Antibody Fv design against ribosomal protein uL29

The target was large ribosomal subunit protein uL29 from Chlamydiota.

Target sequence: MSNIKELRDLPIEQLEVLIEDLNKDIFNLKSQLALQKKIEKPHLIKEKRRDRARAIMILSEKRSVDEKK

Starting Fv, numbered sequentially along each chain: VH: EVQLQQSGAELVRAGSSVKMSCKASGYTFTGYAMNWVKQRPGQGLEWIGYIEPYDGDTKYNEKFKGKTTLTVDKSSSTAYMQLRSLTSEDSAVYFCARGLFAFVPRQLAYWGQGTTLTVSS VL: DIQMTQTTSSLSASLGDRVTISCRASQDIGIHLNWYQQKPDGTVSLLIYYASSLQSGVPSRFSGSGSGTDYSLTISNLEQEDIATYFCQQAGSDPATFGGGTKLEIK

Predicted starting complex, target first:
Amino acid sequence: MSNIKELRDLPIEQLEVLIEDLNKDIFNLKSQLALQKKIEKPHLIKEKRRDRARAIMILSEKRSVDEKK
Amino acid sequence: EVQLQQSGAELVRAGSSVKMSCKASGYTFTGYAMNWVKQRPGQGLEWIGYIEPYDGDTKYNEKFKGKTTLTVDKSSSTAYMQLRSLTSEDSAVYFCARGLFAFVPRQLAYWGQGTTLTVSS
Amino acid sequence: DIQMTQTTSSLSASLGDRVTISCRASQDIGIHLNWYQQKPDGTVSLLIYYASSLQSGVPSRFSGSGSGTDYSLTISNLEQEDIATYFCQQAGSDPATFGGGTKLEIK
Repeated sequence: MSNIKELRDLPIEQLEVLIEDLNKDIFNLKSQLALQKKIEKPHLIKEKRRDRARAIMILSEKRSVDEKK
Repeated sequence: EVQLQQSGAELVRAGSSVKMSCKASGYTFTGYAMNWVKQRPGQGLEWIGYIEPYDGDTKYNEKFKGKTTLTVDKSSSTAYMQLRSLTSEDSAVYFCARGLFAFVPRQLAYWGQGTTLTVSS
Repeated sequence: DIQMTQTTSSLSASLGDRVTISCRASQDIGIHLNWYQQKPDGTVSLLIYYASSLQSGVPSRFSGSGSGTDYSLTISNLEQEDIATYFCQQAGSDPATFGGGTKLEIK
């Protein structure tokens, strides 16, 4: 799991792109699972979703601070 | 401190196989992708592929798919790369490199010192 | 495959100079552009990721810019330790690909 400090140090634009990268990876893994009829990757998908959720939470926090300024 | 210690230089004959190692320390091994990169003498860098140590999932550059096999041993925090059917084109320095962000293999944040492979006829 | 072009293969500059190294992608890669430094002893380090973010421990005299297809690495106030070869790399499309490198020498 990515260090929360590393995520908080990212500018908003870059944090958005990191979330997009995780979305892309999750989509690709789900597509591989469907095509190959294998389930080995459900645990990796779960971990990527968890890191994505953390990144989304931090993005929301950053946007709230910007709005108050 | 994140450290990647690679195995020593190899001199091997054409047609044989070689397996080199990358031992990781200073972080949770299963949380970060391990990439491999080839550098021929005086040349640029080529991305070979990565392995997710969490469950052994791999992604290969198509150019290397028949040449290479990436594996991990989670108990020793060690990643391996095997090259088969060696030719002189395989003579290079090979690096392992850990991803910057957990489960994101796109930025190569920490590099091993490299393993020099020389393939003789 | 996306081709990454560093048209300057070798660059010579004086200590204290401001140096800019260019990199161009054959198609739009957004901010999925990384910069790496390879020292003469072979050691490779990440300098810049997402086109402009500095990796931890990298001096602030390094900066990155660009998006789309054209990118630059700038070194302000060049120091002796900056003798190295600099590679750009795209990570927006598989396979990840590197530029040919720009070797920086100090006069």

All structures and outcomes here were predicted by computation, and none was measured.

Step 1. Light S53Q lengthened a CDR-L2 serine that hydrogen-bonded to target Q14. The variant was predicted to associate with the target less readily than the current lead, the starting design. No reliable pose emerged. Glutamine can also hydrogen-bond, but its longer reach may have suited this spot poorly.

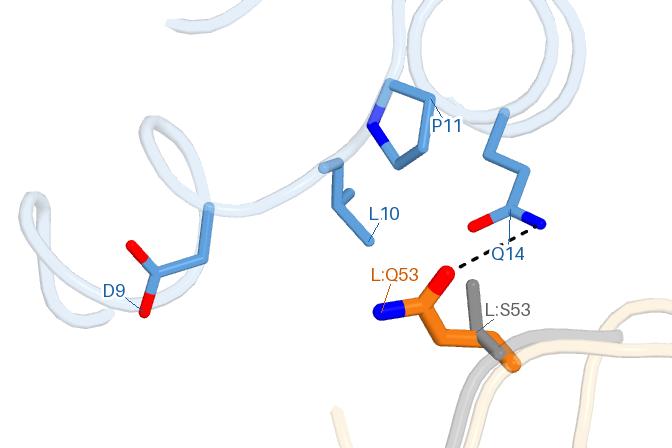
Light S53Q beside target D9, L10, P11 and Q14, with the old side chain gray, the new one orange and target residues blue. Each close-up shows one of several predicted models, with close polar atoms joined by dashes; a bond that most other predictions lack is treated as absent in the text.

Step 2. Light Y49W enlarged a framework tyrosine that rested against target L10. Predicted affinity stayed about the same, and the lead was kept. Tryptophan still covered L10, suggesting that either ring suited this leucine. Elsewhere, heavy E52 lost target L44 and K48, while heavy F103 gained L18 and L22.

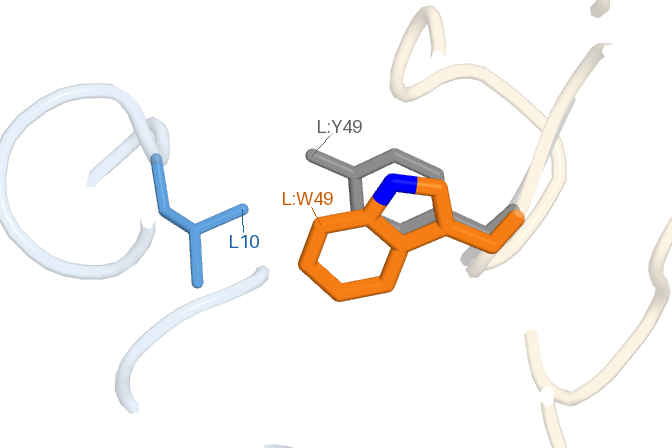
Light Y49W with target L10.

Step 3. Light I31V shortened a CDR-L1 isoleucine that lay against target E13, Q14 and V17. Under this change, modelled binding was worse. The variant could not be placed with confidence. Valine is one carbon smaller and may have covered that stretch of helix less fully.

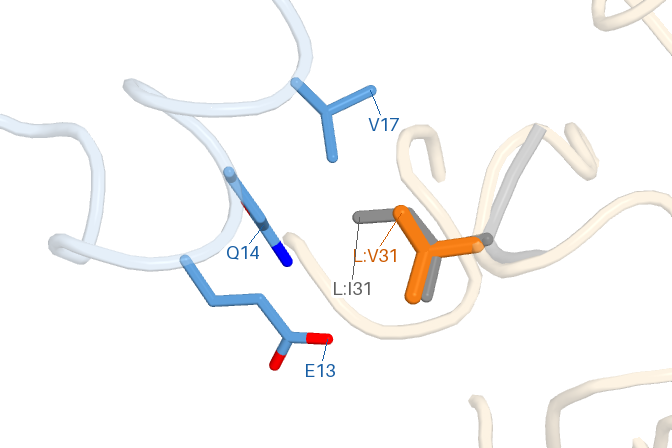
Light I31V laid onto the earlier design's pose, with target E13, Q14 and V17.

Step 4. Heavy P105Y replaced a CDR-H3 proline that only grazed target D25. The computed result was probably no real difference in affinity, so the lead stood. Tyrosine also just brushed D25, and light Y50 and S52 lost their hydrogen bonds to the target. The position seemed too peripheral for a larger ring to help.

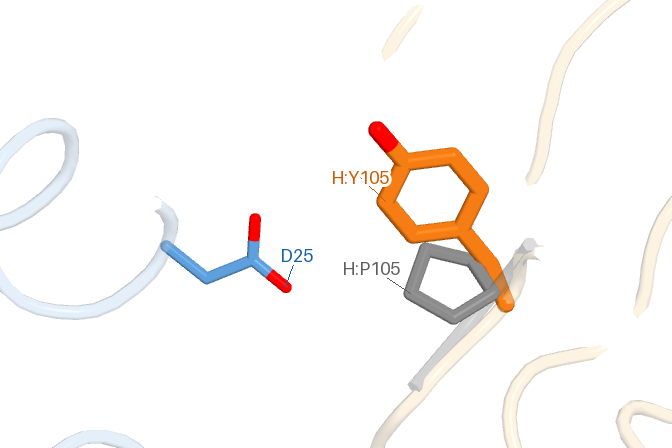
Heavy P105Y with target D25.

Step 5. Light I31P put proline in place of the isoleucine covering target E13, Q14 and V17. This variant was expected to associate less readily than the current lead. Its pose was uncertain. Proline constrains the backbone and, like valine, reaches less far, so both results suggested that isoleucine's length mattered.

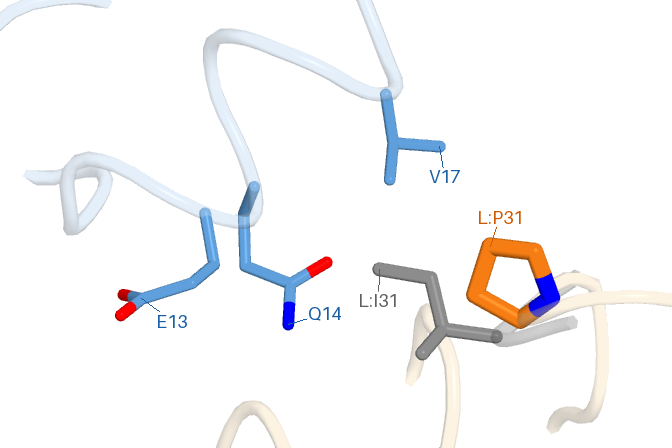
Light I31P with target E13, Q14 and V17.

Step 6. Light S53D placed an acid at the serine that hydrogen-bonded to target Q14. Predicted affinity went down sharply. No dependable pose was found. Both replacements here were larger than serine, and aspartate also brought negative charge toward a segment carrying target D9 and E13, which might explain the steeper fall.

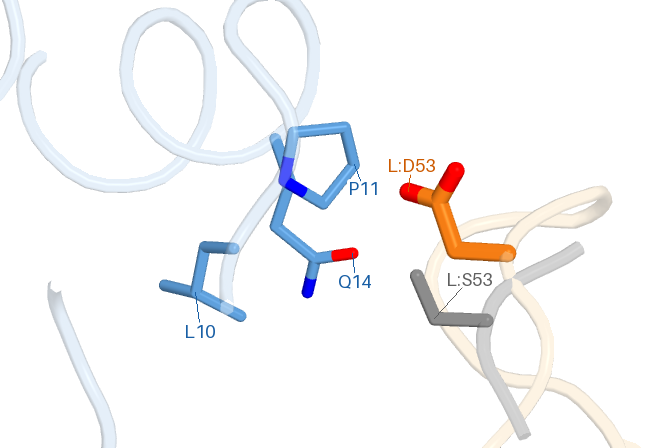
Light S53D with target L10, P11 and Q14.

Step 7. Heavy F101W enlarged the CDR-H3 phenylalanine that sat against target L7, L10 and L18. Modelled binding was essentially unaffected, and the change was not adopted. Tryptophan kept L10 and L18 but lost L7. Heavy D55 and D57 gained salt bridges to target lysines as heavy E52 lost one. The leucine patch apparently accepted a larger ring without rewarding it.

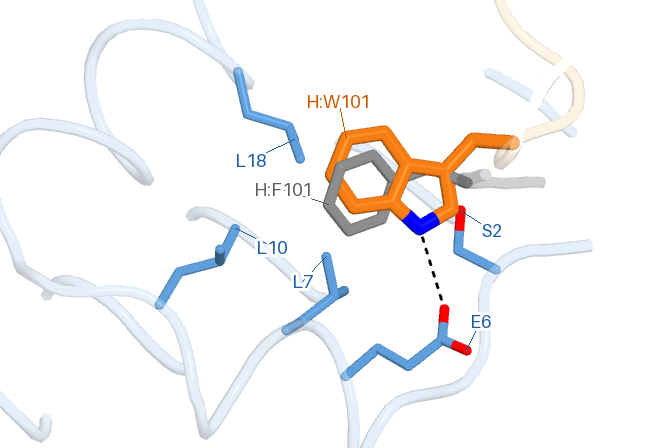
Heavy F101W with target S2, E6, L7, L10 and L18.

Step 8. Light H32R replaced a CDR-L1 histidine that touched target V17 and hydrogen-bonded to D21. The prediction pointed to a gain in affinity, and the variant became the current lead. Arginine kept V17, lay against D21 and formed salt bridges with both E20 and D21. Pairing a long, positive side chain with two acids probably outweighed the nearby like charge of target K24. Heavy E52 also lost its salt bridge to target K48, and heavy Y54 left L44 and E47.

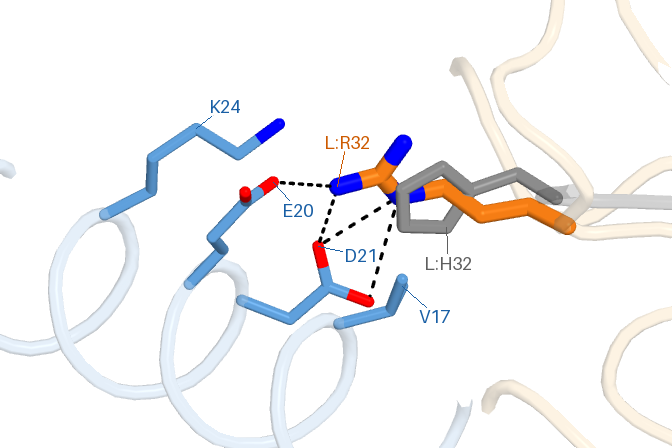
Light H32R with target V17, E20, D21 and K24.

Step 9. Light Y50H changed a CDR-L2 tyrosine that spanned target L10, Q14, V17 and L18, with a backbone hydrogen bond to Q14. The variant was predicted to associate far less readily than the current lead. It had no trustworthy pose. The smaller, more polar ring was probably a poor cover for this largely hydrophobic surface.

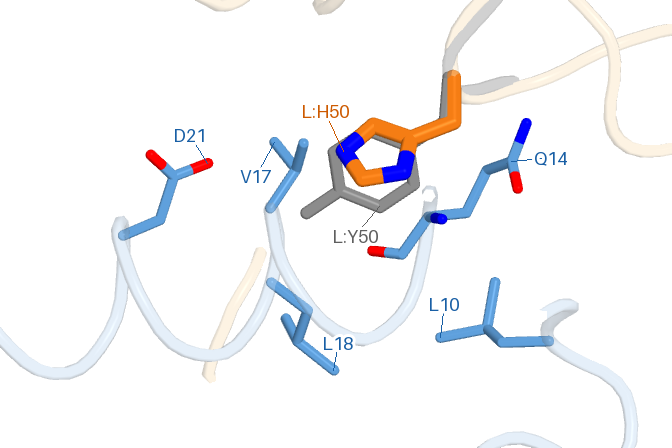
Light Y50H laid onto the earlier design's pose, with target L10, Q14, V17, L18 and D21.

Step 10. Heavy Y32L replaced a CDR-H1 tyrosine that lightly touched target M1, S2 and N3. Predicted affinity went down. Leucine brushed only M1, while heavy A102 lost its packing and backbone hydrogen bond with target S2, and heavy F101 lost L10. The tyrosine may have helped hold CDR-H3 against the target's N-terminus.

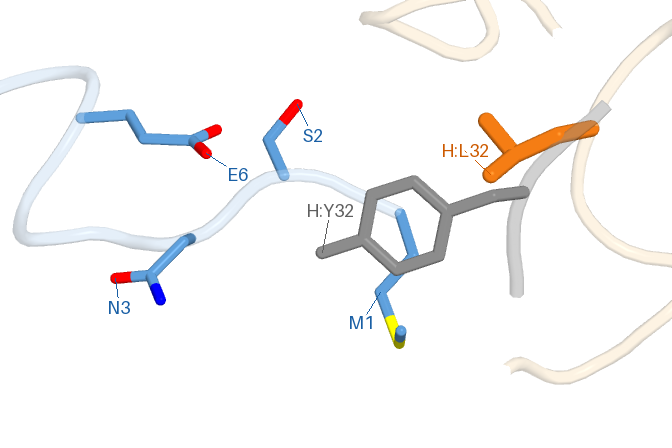
Heavy Y32L with target M1, S2, N3 and E6.

Step 11. Light R32Y exchanged the arginine that touched target V17 and paired with E20 and D21 for a neutral aromatic residue. Under this change, modelled binding was much worse. No pose was convincing. Tyrosine cannot form those salt bridges, and arginine's advantage over both it and histidine suggested that this site favored positive charge.

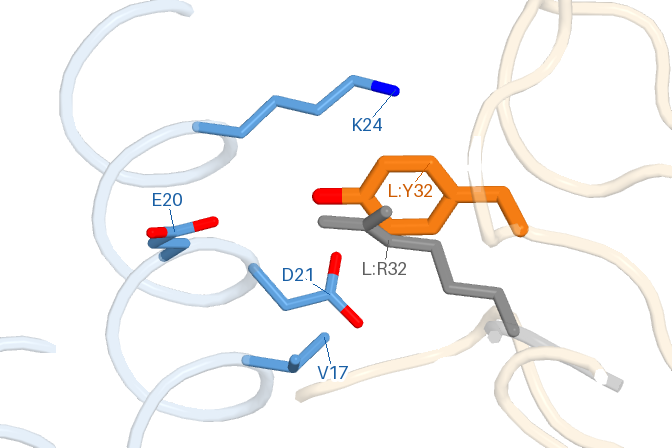
Light R32Y with target V17, E20, D21 and K24.

Step 12. Heavy V104T swapped a methyl for a hydroxyl on a CDR-H3 valine that by now only skimmed target L22 and K48. The computed verdict was a likely gain in affinity, and this variant became the current lead, retaining light H32R. Threonine just brushed K48, and heavy F101 lost target L10. The contacts did not explain the gain, though a polar group may have been more comfortable beside the lysine.

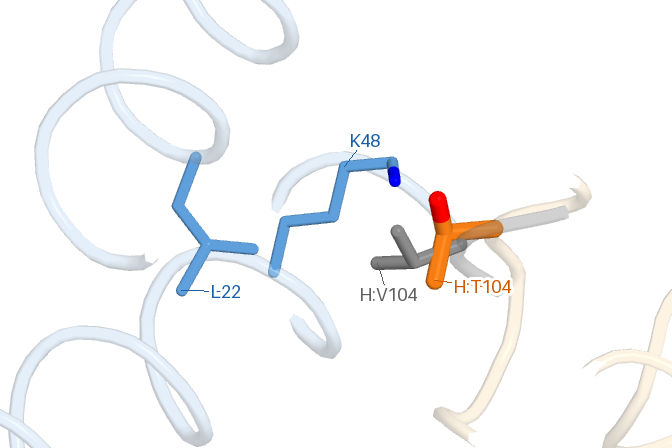
Heavy V104T with target L22 and K48.

Step 13. Heavy Y54K put lysine in place of a CDR-H2 tyrosine that leaned on target H43. The variant was expected to associate less readily than the current lead. Lysine came only into marginal contact with target E47, without a salt bridge. Heavy F103 moved from target H43, L44 and E47 to L7, L18 and D51, so the tyrosine may have steadied this side of the interface.

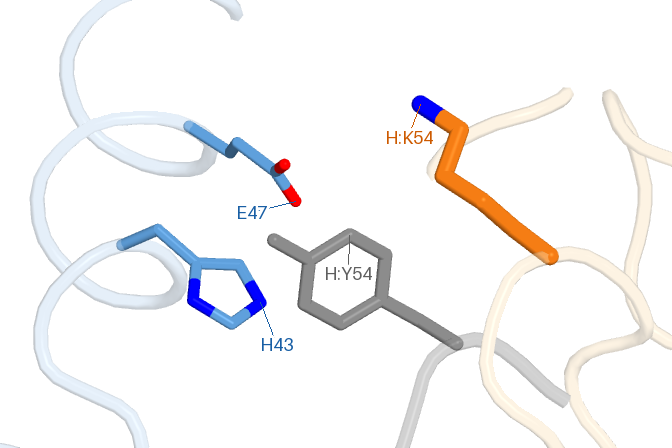
Heavy Y54K with target H43 and E47.

Step 14. Heavy D55F replaced a CDR-H2 aspartate in faint contact with target K41. Predicted affinity fell steeply. Phenylalanine found no consistent partner, and heavy F103 again left target H43, L44 and E47, this time for L18, L22 and D51. The aspartate may have contributed through loop shape or attraction to the lysine-rich surface nearby.

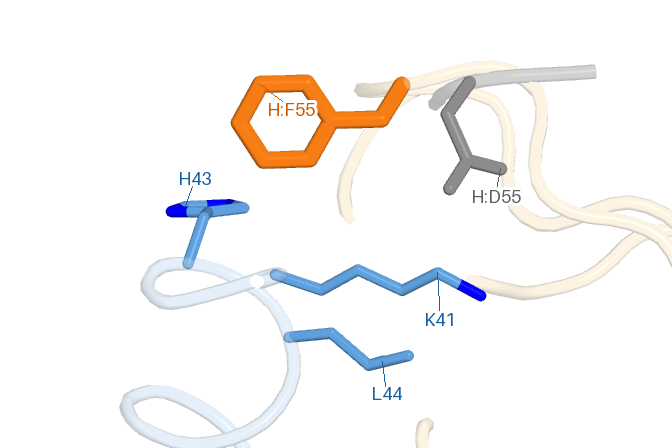
Heavy D55F with target K41, H43 and L44.

Step 15. Heavy F101I substituted a branched aliphatic side chain for the ring that now contacted target S2, E6, L7 and L18. With this change, modelled binding was far worse. Isoleucine reached only L18. Since tryptophan had been tolerated in an earlier lead, the patch seemed to need the breadth of an aromatic ring as well as hydrophobicity.

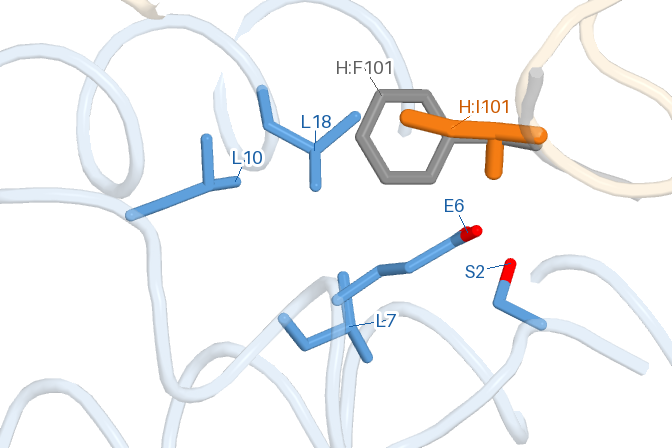
Heavy F101I with target S2, E6, L7, L10 and L18.

Step 16. Light G92Y added a ring at a CDR-L3 glycine that scarcely met target K24. The prediction was probably no real difference in affinity, and the lead was kept. Tyrosine likewise only grazed K24, suggesting spare room at this edge. Heavy T104 gained a hydrogen bond to target K48, while heavy R106 stopped packing against D21.

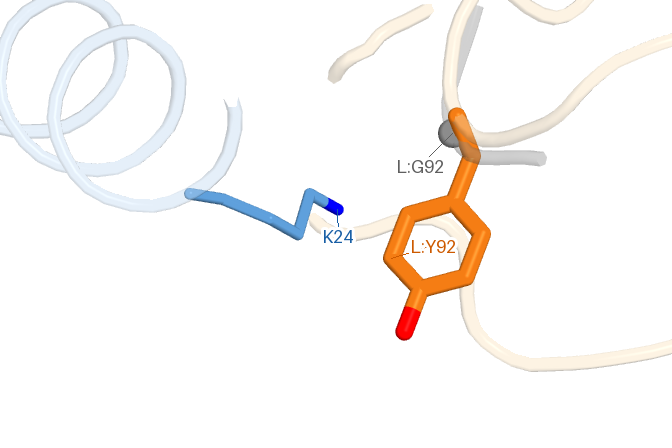
Light G92Y with target K24.

Step 17. Heavy D57G removed a CDR-H2 side chain that lay against target K41 and formed a salt bridge with it. The variant was predicted to associate less readily than the current lead. Glycine kept only a trace of that contact, and light Y50 lost target L18. The missing charge pair was the likeliest cause, although glycine may also have loosened the loop.

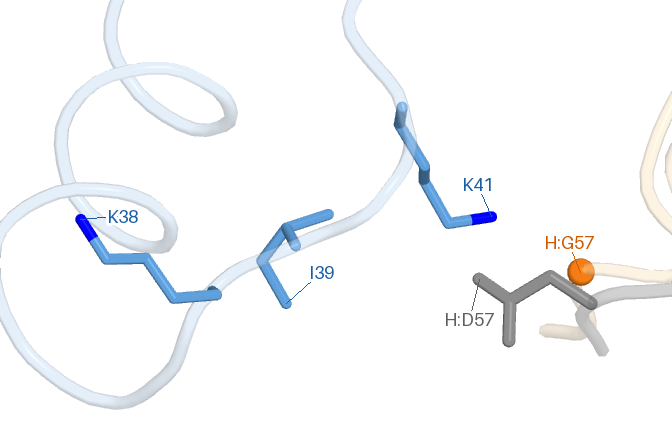
Heavy D57G with target K38, I39 and K41.

Step 18. Heavy R106K changed the CDR-H3 arginine that lay against target D21 and formed a salt bridge with D25. Predicted affinity went down by a wide margin. Lysine kept the charge but made no stable target contact. Arginine's longer reach and flat guanidinium group, which can donate several hydrogen bonds, probably mattered here.

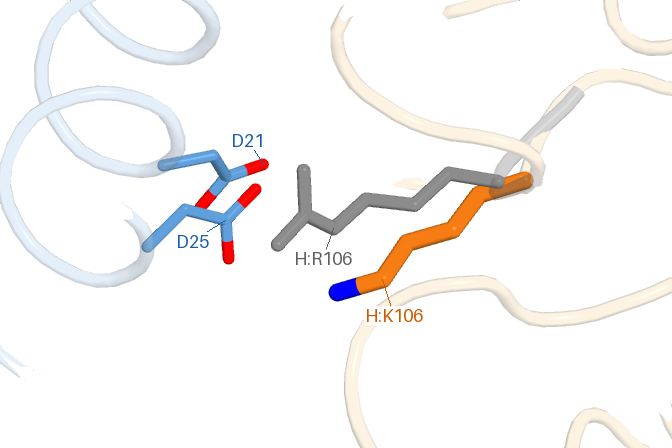
Heavy R106K with target D21 and D25.

The best design overall was the lead from step 12, carrying light H32R/heavy V104T. It was predicted to bind far better than the starting design, with moderate confidence in the modelled interface.

Final sequence: VH: EVQLQQSGAELVRAGSSVKMSCKASGYTFTGYAMNWVKQRPGQGLEWIGYIEPYDGDTKYNEKFKGKTTLTVDKSSSTAYMQLRSLTSEDSAVYFCARGLFAFTPRQLAYWGQGTTLTVSS VL: DIQMTQTTSSLSASLGDRVTISCRASQDIGIRLNWYQQKPDGTVSLLIYYASSLQSGVPSRFSGSGSGTDYSLTISNLEQEDIATYFCQQAGSDPATFGGGTKLEIK

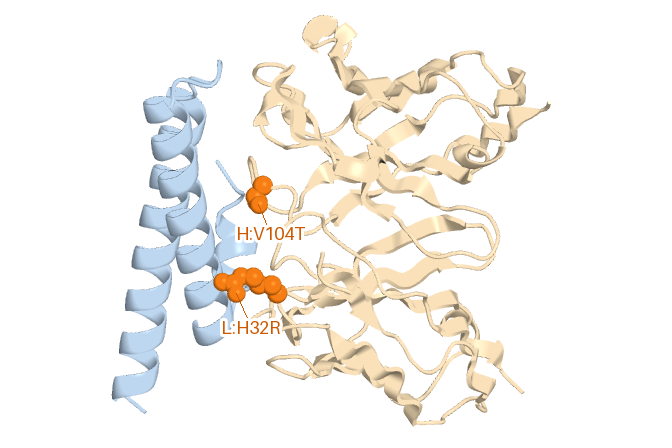
The whole final complex, with the target pale blue, the binder pale orange and the side chains that differ from the start as orange spheres.

The predictions favored arginines facing the target's acidic helix surface: light R32 at target E20 and D21, and heavy R106 at D21 and D25. They also favored broad aromatic cover for the hydrophobic patch, with heavy F101 on target L7 and L18, light Y50 on V17 and L18, and light Y49 on L10. Tryptophan was tolerated at heavy 101 and light 49. Around target Q14, they preferred isoleucine at light 31 and a small, neutral serine at light 53.

On the other side, the predictions favored aspartates at heavy 55 and 57 near target K41, tyrosine at heavy 54 against H43, and threonine over valine at heavy 104. Heavy F103 on target H43, L44 and E47, and heavy A102 on S2, also carried the modelled interface, though neither was varied. Tyrosine at heavy 32 appeared to support the S2 contact.

The changes to avoid, by these predictions, were replacing either arginine, even with lysine at heavy 106, shrinking the hydrophobic contacts, putting an acid at light 53, and removing the CDR-H2 acids. Extra bulk at the fringe positions heavy 105 and light 92 brought no predicted benefit.